Scientist: The target is a bacterial dinitrogenase iron-molybdenum cofactor protein: MKIAITSQGKEQNSQPDMSFGRAKWFIIYDEDTGRLEAIENAQNVQTAHGAGINAAQTVADLGAGVVLTGNVGPNAFRTLQAAGIRIVLFDKNRKTVEDVLQGWKTGDFSEATKATVKGHRV

The starting minibinder is: SPDEDYMRGVMSAAEKSKNPDFQRALLKAFFHDPGVPVSIKRAFIAETSSPKVRAISKKLLAE

Backbone model:
Amino acid sequence: MKIAITSQGKEQNSQPDMSFGRAKWFIIYDEDTGRLEAIENAQNVQTAHGAGINAAQTVADLGAGVVLTGNVGPNAFRTLQAAGIRIVLFDKNRKTVEDVLQGWKTGDFSEATKATVKGHRV
Amino acid sequence: SPDEDYMRGVMSAAEKSKNPDFQRALLKAFFHDPGVPVSIKRAFIAETSSPKVRAISKKLLAE
């Protein structure tokens, strides 16, 4: 199974990114091989619409079954949930992607059951 | 508007997706969402540049 971790940089010692949709990088951890791959999310940095939906499309295309992130908006939440992708939340006290990955391996984090940032539809 | 922003995001992701299962799941979530106005669903169908996305969307709206 592959998990996607939102990151400010491409390396294991990079600071995690609390944002899902506008994260600069996804670090893809393959639980079967133990390999890490860094994927840049450059197209979403300044997008006018749908950053969360586009990020969900990106991680789905990479084959991720789980997203580890700090926050998720309502559009990203709905999209990830519809795709059957689990959403697991890390806190801002995790200083590196490596620390987030270790916390995942030890079961430290909780799964999101709703969006963690405000969004609204009428 | 939030609904137009959501529509634009769904349209962009569906048109770009290389994962057919994700594409169909995304469109189903959008078109079967009772919180999305029918006018927005119809605008989506009129505006998408993808014949494939349009065909799937028309089918989902009819359901």

All structures here are modeled, so every effect on binding is a prediction rather than a measurement.

What does Ala25Lys do in the binder's second helix?

Colleague: It is predicted to be beneficial. Ala25 only grazes the target's Ala82, whereas lysine rests against neighboring Ala83, probably using its long hydrocarbon stem. Binder Ser12 also gains a hydrogen bond to target Asn54. This variant becomes the current lead.

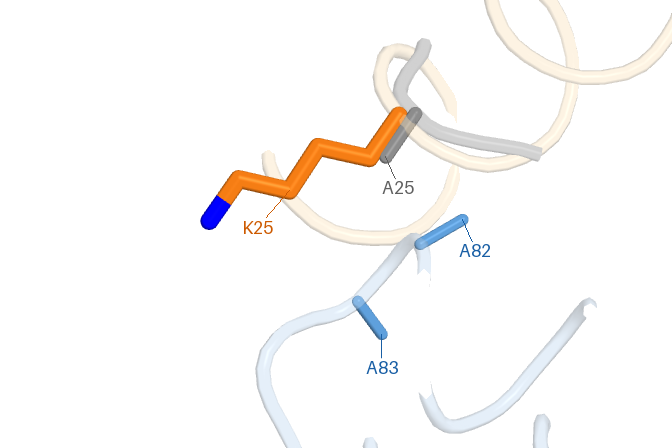
Ala25Lys beside target Ala82 and Ala83, with the old side chain gray, the new one orange and target residues blue. Only one of the repeated predictions is pictured each time, with dashes for its possible hydrogen bonds; the text counts only contacts that most of the models share.

Scientist: And adding Ala13Asp, in the first helix?

Colleague: Predicted binding is greatly reduced. Ala13 sits against the target's Ile53 and Gln57, and with aspartate the binder cannot be placed reliably. A charge may be costly so close to nonpolar Ile53.

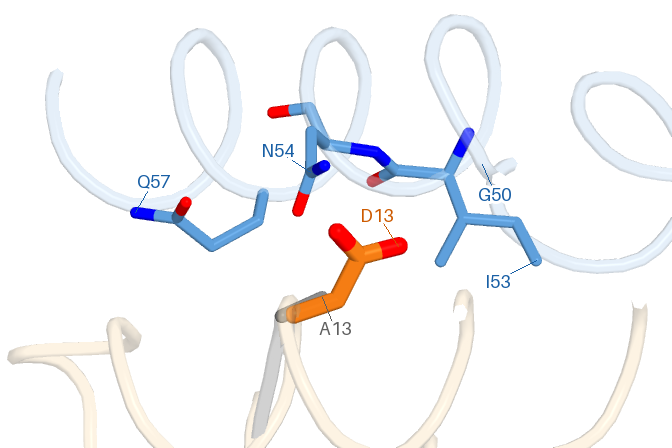
Ala13Asp overlaid on the earlier pose, near target Gly50, Ile53, Asn54 and Gln57.

Scientist: What about Ser17Ala, in the loop between those helices?

Colleague: That variant is predicted to bind much more weakly. Serine donates a hydrogen bond to target Asp61, while alanine lacks the hydroxyl and merely brushes Gln57. Binder Asn19 also loses its bond to the backbone of target Ala60, suggesting that the serine helps position the loop.

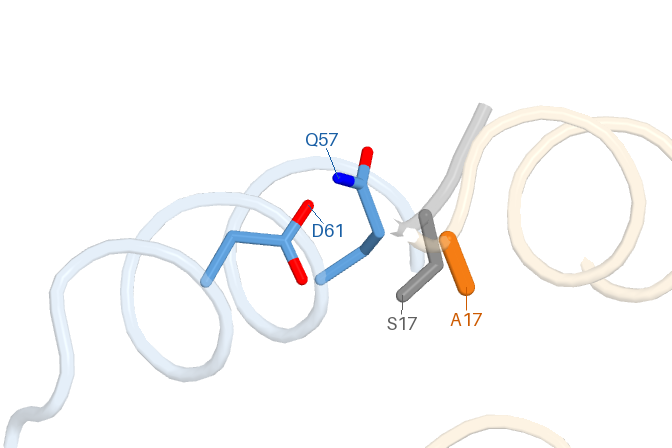
Ser17Ala with target Gln57 and Asp61.

Scientist: How does Lys18Asn fare, next door?

Colleague: It is predicted to be neutral. Both residues hydrogen-bond to target Asp61 through their backbone, which may explain why the side chain can change. Asparagine adds some packing against Asp61 without a clear benefit, so the current lead keeps lysine.

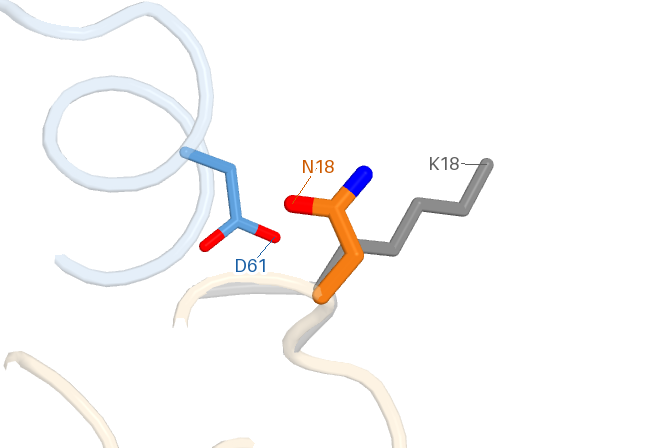
Lys18Asn beside target Asp61.

Scientist: And Asn19Lys, in the same loop?

Colleague: It is predicted to be strongly deleterious. Asn19 hydrogen-bonds to the backbone of target Ala60 and, through its own backbone, to Asp61. Lysine still leans on Asp61 but makes neither bond, and binder Ser12 and Ala13 lose contacts too. An opposite charge apparently cannot replace well-placed hydrogen bonds here.

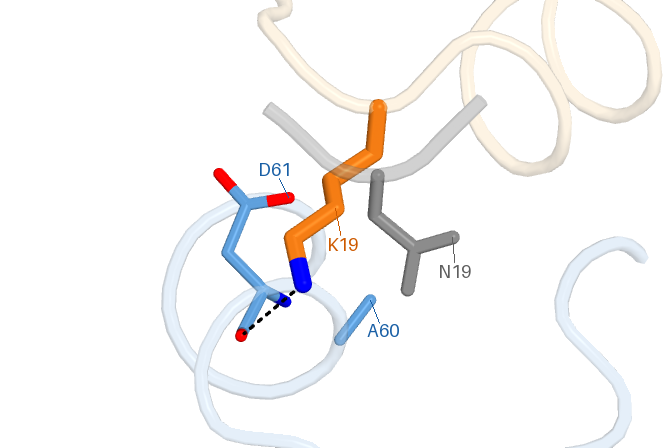
Asn19Lys with target Ala60 and Asp61.

Scientist: What happens with Phe22Thr, in the second helix?

Colleague: Predicted binding is sharply reduced. The phenyl ring covers a target patch formed by Ala56, Gln57, Ala60, Thr79 and Ala83. Threonine contacts Gln57, Ala60 and Asp61, hydrogen-bonding to the last, but leaves the rest, and binder Asn19 loses its bond to Ala60. The new contacts seem poor compensation for the ring's broad nonpolar coverage.

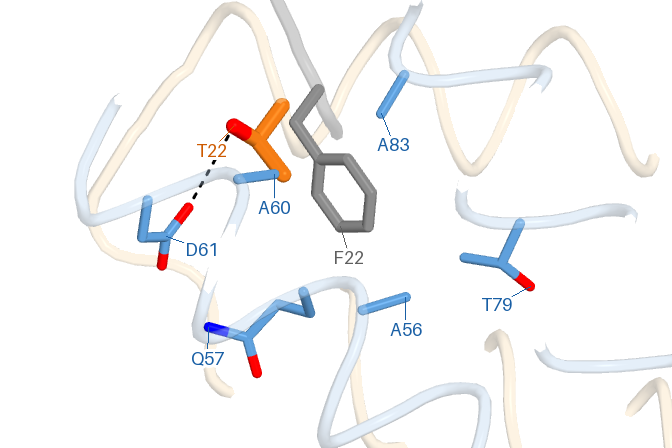
Phe22Thr among target Ala56, Gln57, Ala60, Asp61, Thr79 and Ala83.

Scientist: Farther along that helix, what about Ala29Thr?

Colleague: Predicted binding is essentially unchanged. Alanine lightly touches target Ala82, while threonine lies against Arg78. Binder Lys25 meanwhile shifts from target Ala83 to Ala82. This looks like an even exchange, and the mutation is not kept.

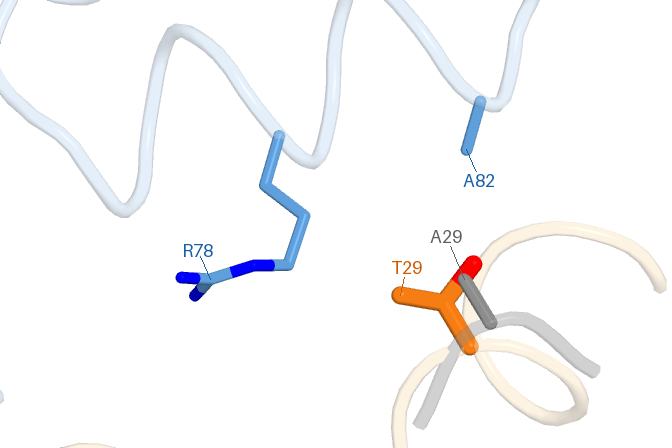
Ala29Thr near target Arg78 and Ala82.

Scientist: What does Gly9His do in the first helix?

Colleague: The variant is predicted to bind far worse. Glycine only skims the target's Gly50, Ile53 and Asn54. Histidine reaches the target loop at His49 and Gly50, hydrogen-bonding to the Gly50 backbone. However, binder Asp5 and Ser12 lose their respective bonds to His49 and Asn54, and binder Ala13 parts from Ile53. Fitting the ring may cost more than it returns.

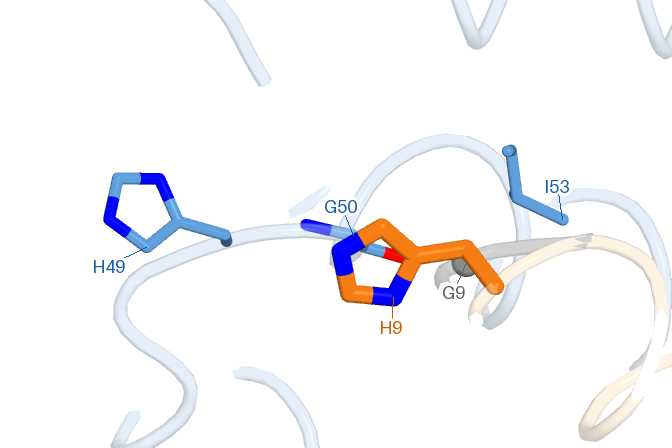
Gly9His with target His49, Gly50 and Ile53.

Scientist: And Gly9Asp?

Colleague: This one is predicted to bind more tightly. Aspartate makes the same loop contacts as histidine, with the same losses elsewhere, so those losses alone cannot explain histidine's result. It also hydrogen-bonds to target His49, and binder Asn19 gains packing against target Ala60. A compact acceptor that takes over the bond to His49 may be the difference. The current lead now carries Gly9Asp/Ala25Lys.

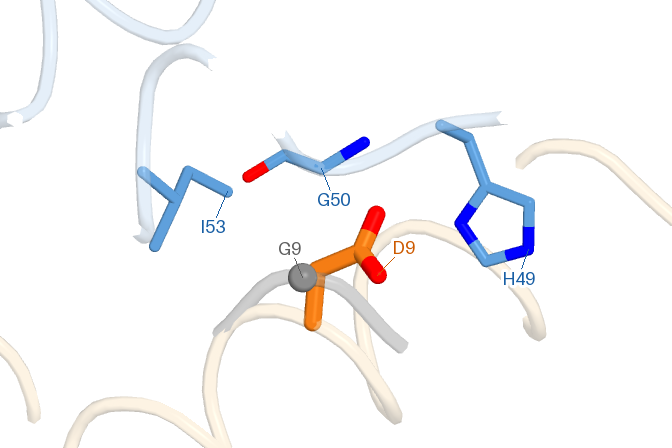
Gly9Asp with target His49, Gly50 and Ile53.

Scientist: How about Lys16Asn, at the end of the first helix?

Colleague: It is predicted to be highly deleterious. Lysine has only glancing contact with target Gln57 and Asp61, and asparagine has no consistent contact at all. So small a loss hardly explains the effect, though asparagine's low helix propensity could contribute.

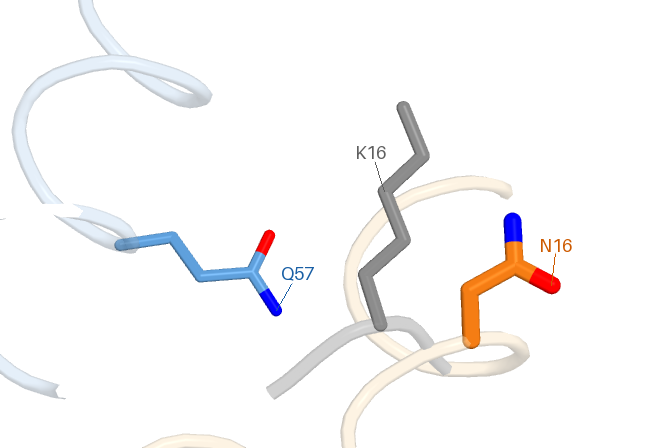
Lys16Asn near target Gln57.

Scientist: Earlier in that helix, what about Tyr6Ser?

Colleague: Predicted binding is severely reduced. The tyrosine lies against target Ile53 and Asn75, and the serine variant has no dependable bound arrangement. Serine retains a hydroxyl but presumably lacks the reach and surface that the ring supplies.

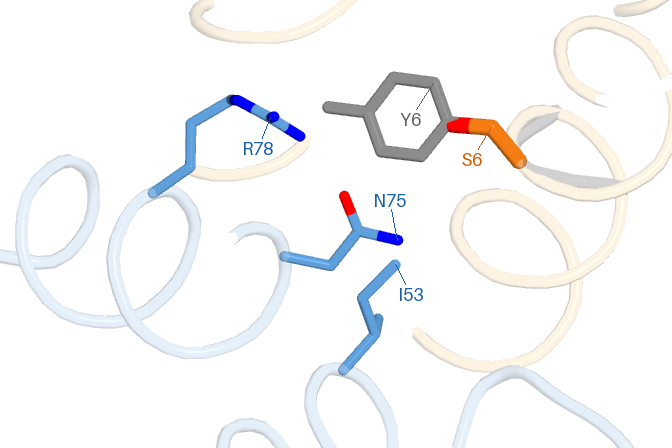
Tyr6Ser overlaid on the earlier pose, near target Ile53, Asn75 and Arg78.

Scientist: Back in the loop, what does Ser17Tyr do?

Colleague: It is predicted to bind much worse. The way this variant docks is uncertain, but tyrosine probably cannot put its hydroxyl where serine's bonds to target Asp61. Together with the alanine result, this suggests that the position needs a small hydrogen-bond donor.

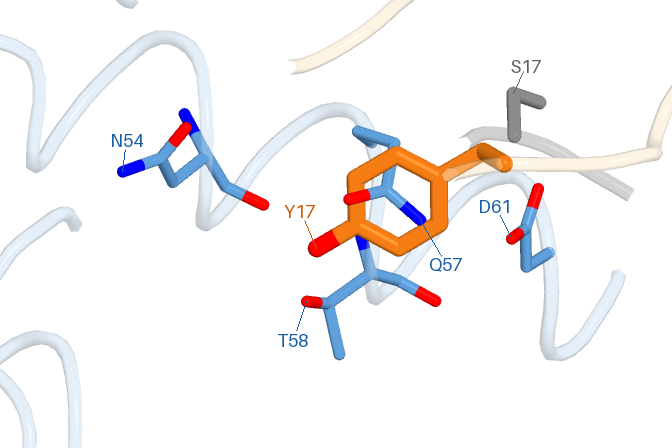
Ser17Tyr overlaid on the earlier pose, near target Asn54, Gln57, Thr58 and Asp61.

Scientist: What is the effect of Lys16Arg?

Colleague: The variant is predicted to bind more weakly. Arginine preserves both the positive charge and the faint contact with target Gln57 and Asp61, so the contacts do not account for the decline. Lysine stays.

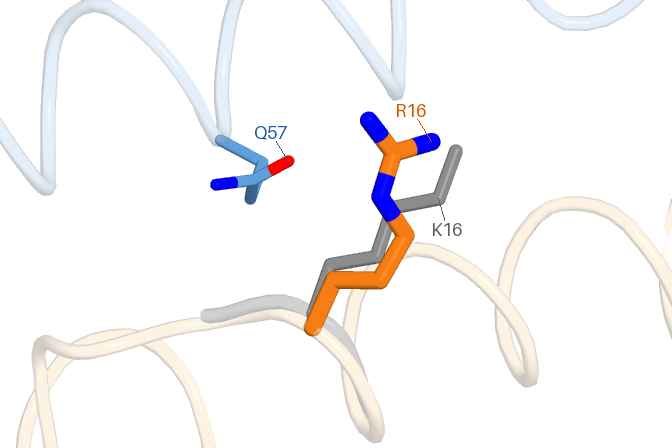
Lys16Arg near target Gln57.

Scientist: And Ala29Leu, in the second helix?

Colleague: Predicted binding is improved. Where alanine scarcely reaches target Ala82, leucine settles against both Ala82 and Arg78. Binder Leu26 also gains contact with target Ile53, and binder Asp33 forms a salt bridge with Arg78. Leucine's longer nonpolar side chain may fill a gap that threonine cannot span. It joins the current lead.

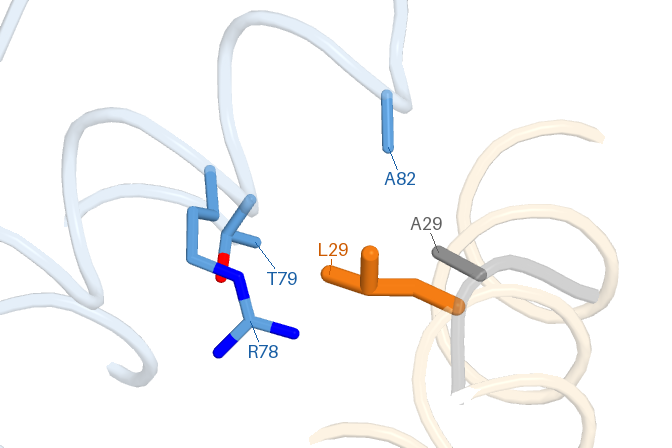
Ala29Leu beside target Arg78, Thr79 and Ala82.

Scientist: How does the loop respond to Asn19Phe?

Colleague: The mutation is predicted to be strongly deleterious, and no trustworthy binding mode emerges. A phenyl ring cannot reproduce asparagine's side-chain hydrogen bond to the backbone of target Ala60. As with lysine, the likely problem is the loss of a short, closely fitted polar group.

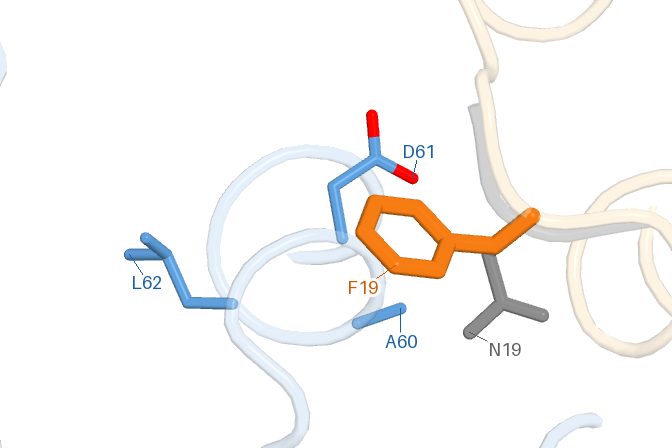
Asn19Phe overlaid on the earlier pose, near target Ala60, Asp61 and Leu62.

Scientist: What about Lys16Ile?

Colleague: Predicted binding is about the same, and the current lead keeps lysine. Isoleucine likewise just brushes target Gln57 and Asp61, so positive charge seems dispensable here. The contacts leave open why isoleucine is tolerated when arginine and asparagine are not.

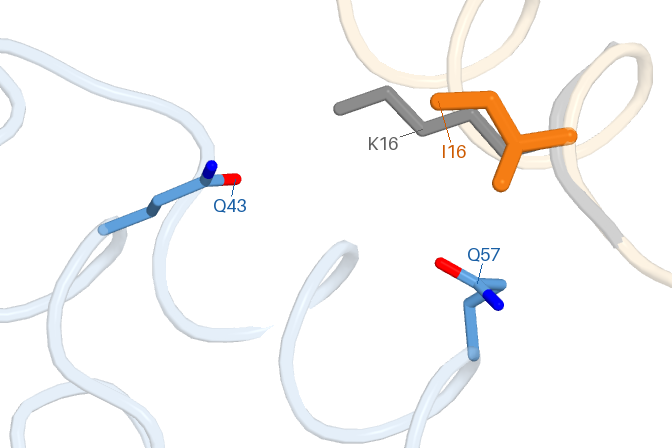
Lys16Ile with target Gln43 and Gln57.

Scientist: And Asp33Glu, in the loop after the second helix?

Colleague: It is predicted to bind worse, although the salt bridge to target Arg78 survives. Binder Tyr6 gains contacts with target Arg78 and Thr79, and binder Asp9 with target Ile53. But binder Asp5 and Asp9 stop packing against target His49, and Asp9 loses its bond to the Gly50 backbone. The extra methylene may shift the binder away from that target loop.

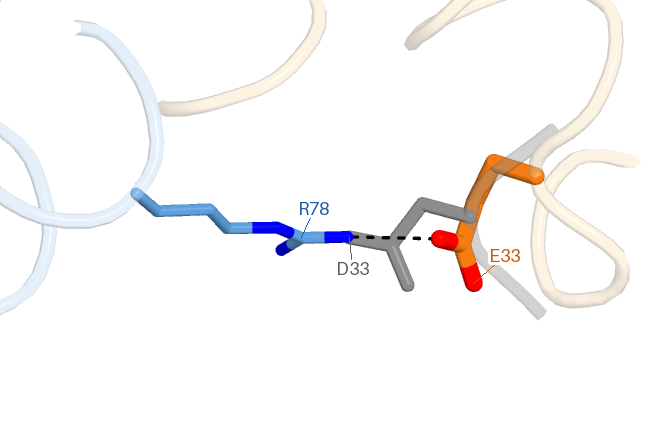
Asp33Glu beside target Arg78.

Scientist: What does Phe22Trp do?

Colleague: Predicted binding is greatly reduced. Tryptophan touches the same target residues as phenylalanine, and binder Tyr6 and Lys25 gain contacts. Yet binder Asp5 loses its packing with target His49, Asp9 its bond to target Gly50, and Ala13 its contact with target Gln57. The larger ring may unseat the first helix, so fit seems to matter as well as aromatic character.

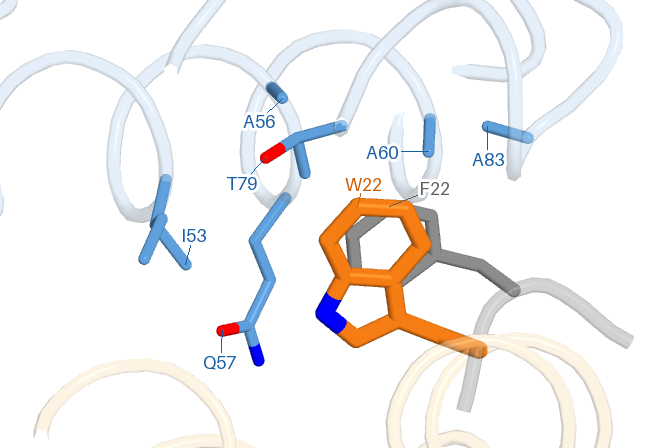
Phe22Trp among target Ile53, Ala56, Gln57, Ala60, Thr79 and Ala83.

Scientist: Which design comes out best overall?

Colleague: The one carrying Gly9Asp/Ala25Lys/Ala29Leu. It is predicted to bind far better than the starting design, with a confidently modeled interface.

Its sequence is: SPDEDYMRDVMSAAEKSKNPDFQRKLLKLFFHDPGVPVSIKRAFIAETSSPKVRAISKKLLAE

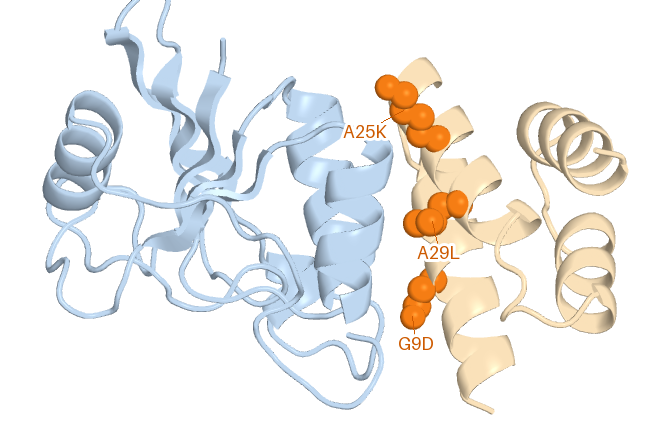
The final complex, with the target pale blue, the binder pale orange and the side chains of Gly9Asp/Ala25Lys/Ala29Leu as orange spheres.

Scientist: So what does this target want from a binder?

Colleague: The predictions favor closely fitted nonpolar packing on the target's helices. On the binder, that means phenylalanine at 22, tyrosine at 6 and alanine at 13, with Leu26 against target Ile53. Longer side chains with hydrocarbon surface, lysine at 25 and leucine at 29, extend the coverage over target Arg78, Ala82 and Ala83.

Around that core, they favor short polar side chains. Binder Asp9 engages target His49 and Gly50, binder Ser17 and Asn19 hold target Asp61 and Ala60, and binder Asp33 pairs with target Arg78. Position 18 bonds through its backbone and accepts asparagine, while position 16 is sensitive despite its slight contact, preferring lysine or isoleucine.

They argue against placing a negative charge at 13, shrinking the aromatics at 6 or 22, and replacing the loop's hydrogen-bonding side chains. Extra size is also disfavored with histidine at 9, tryptophan at 22 and glutamate at 33, each of which makes local contacts while others are lost across the modeled interface.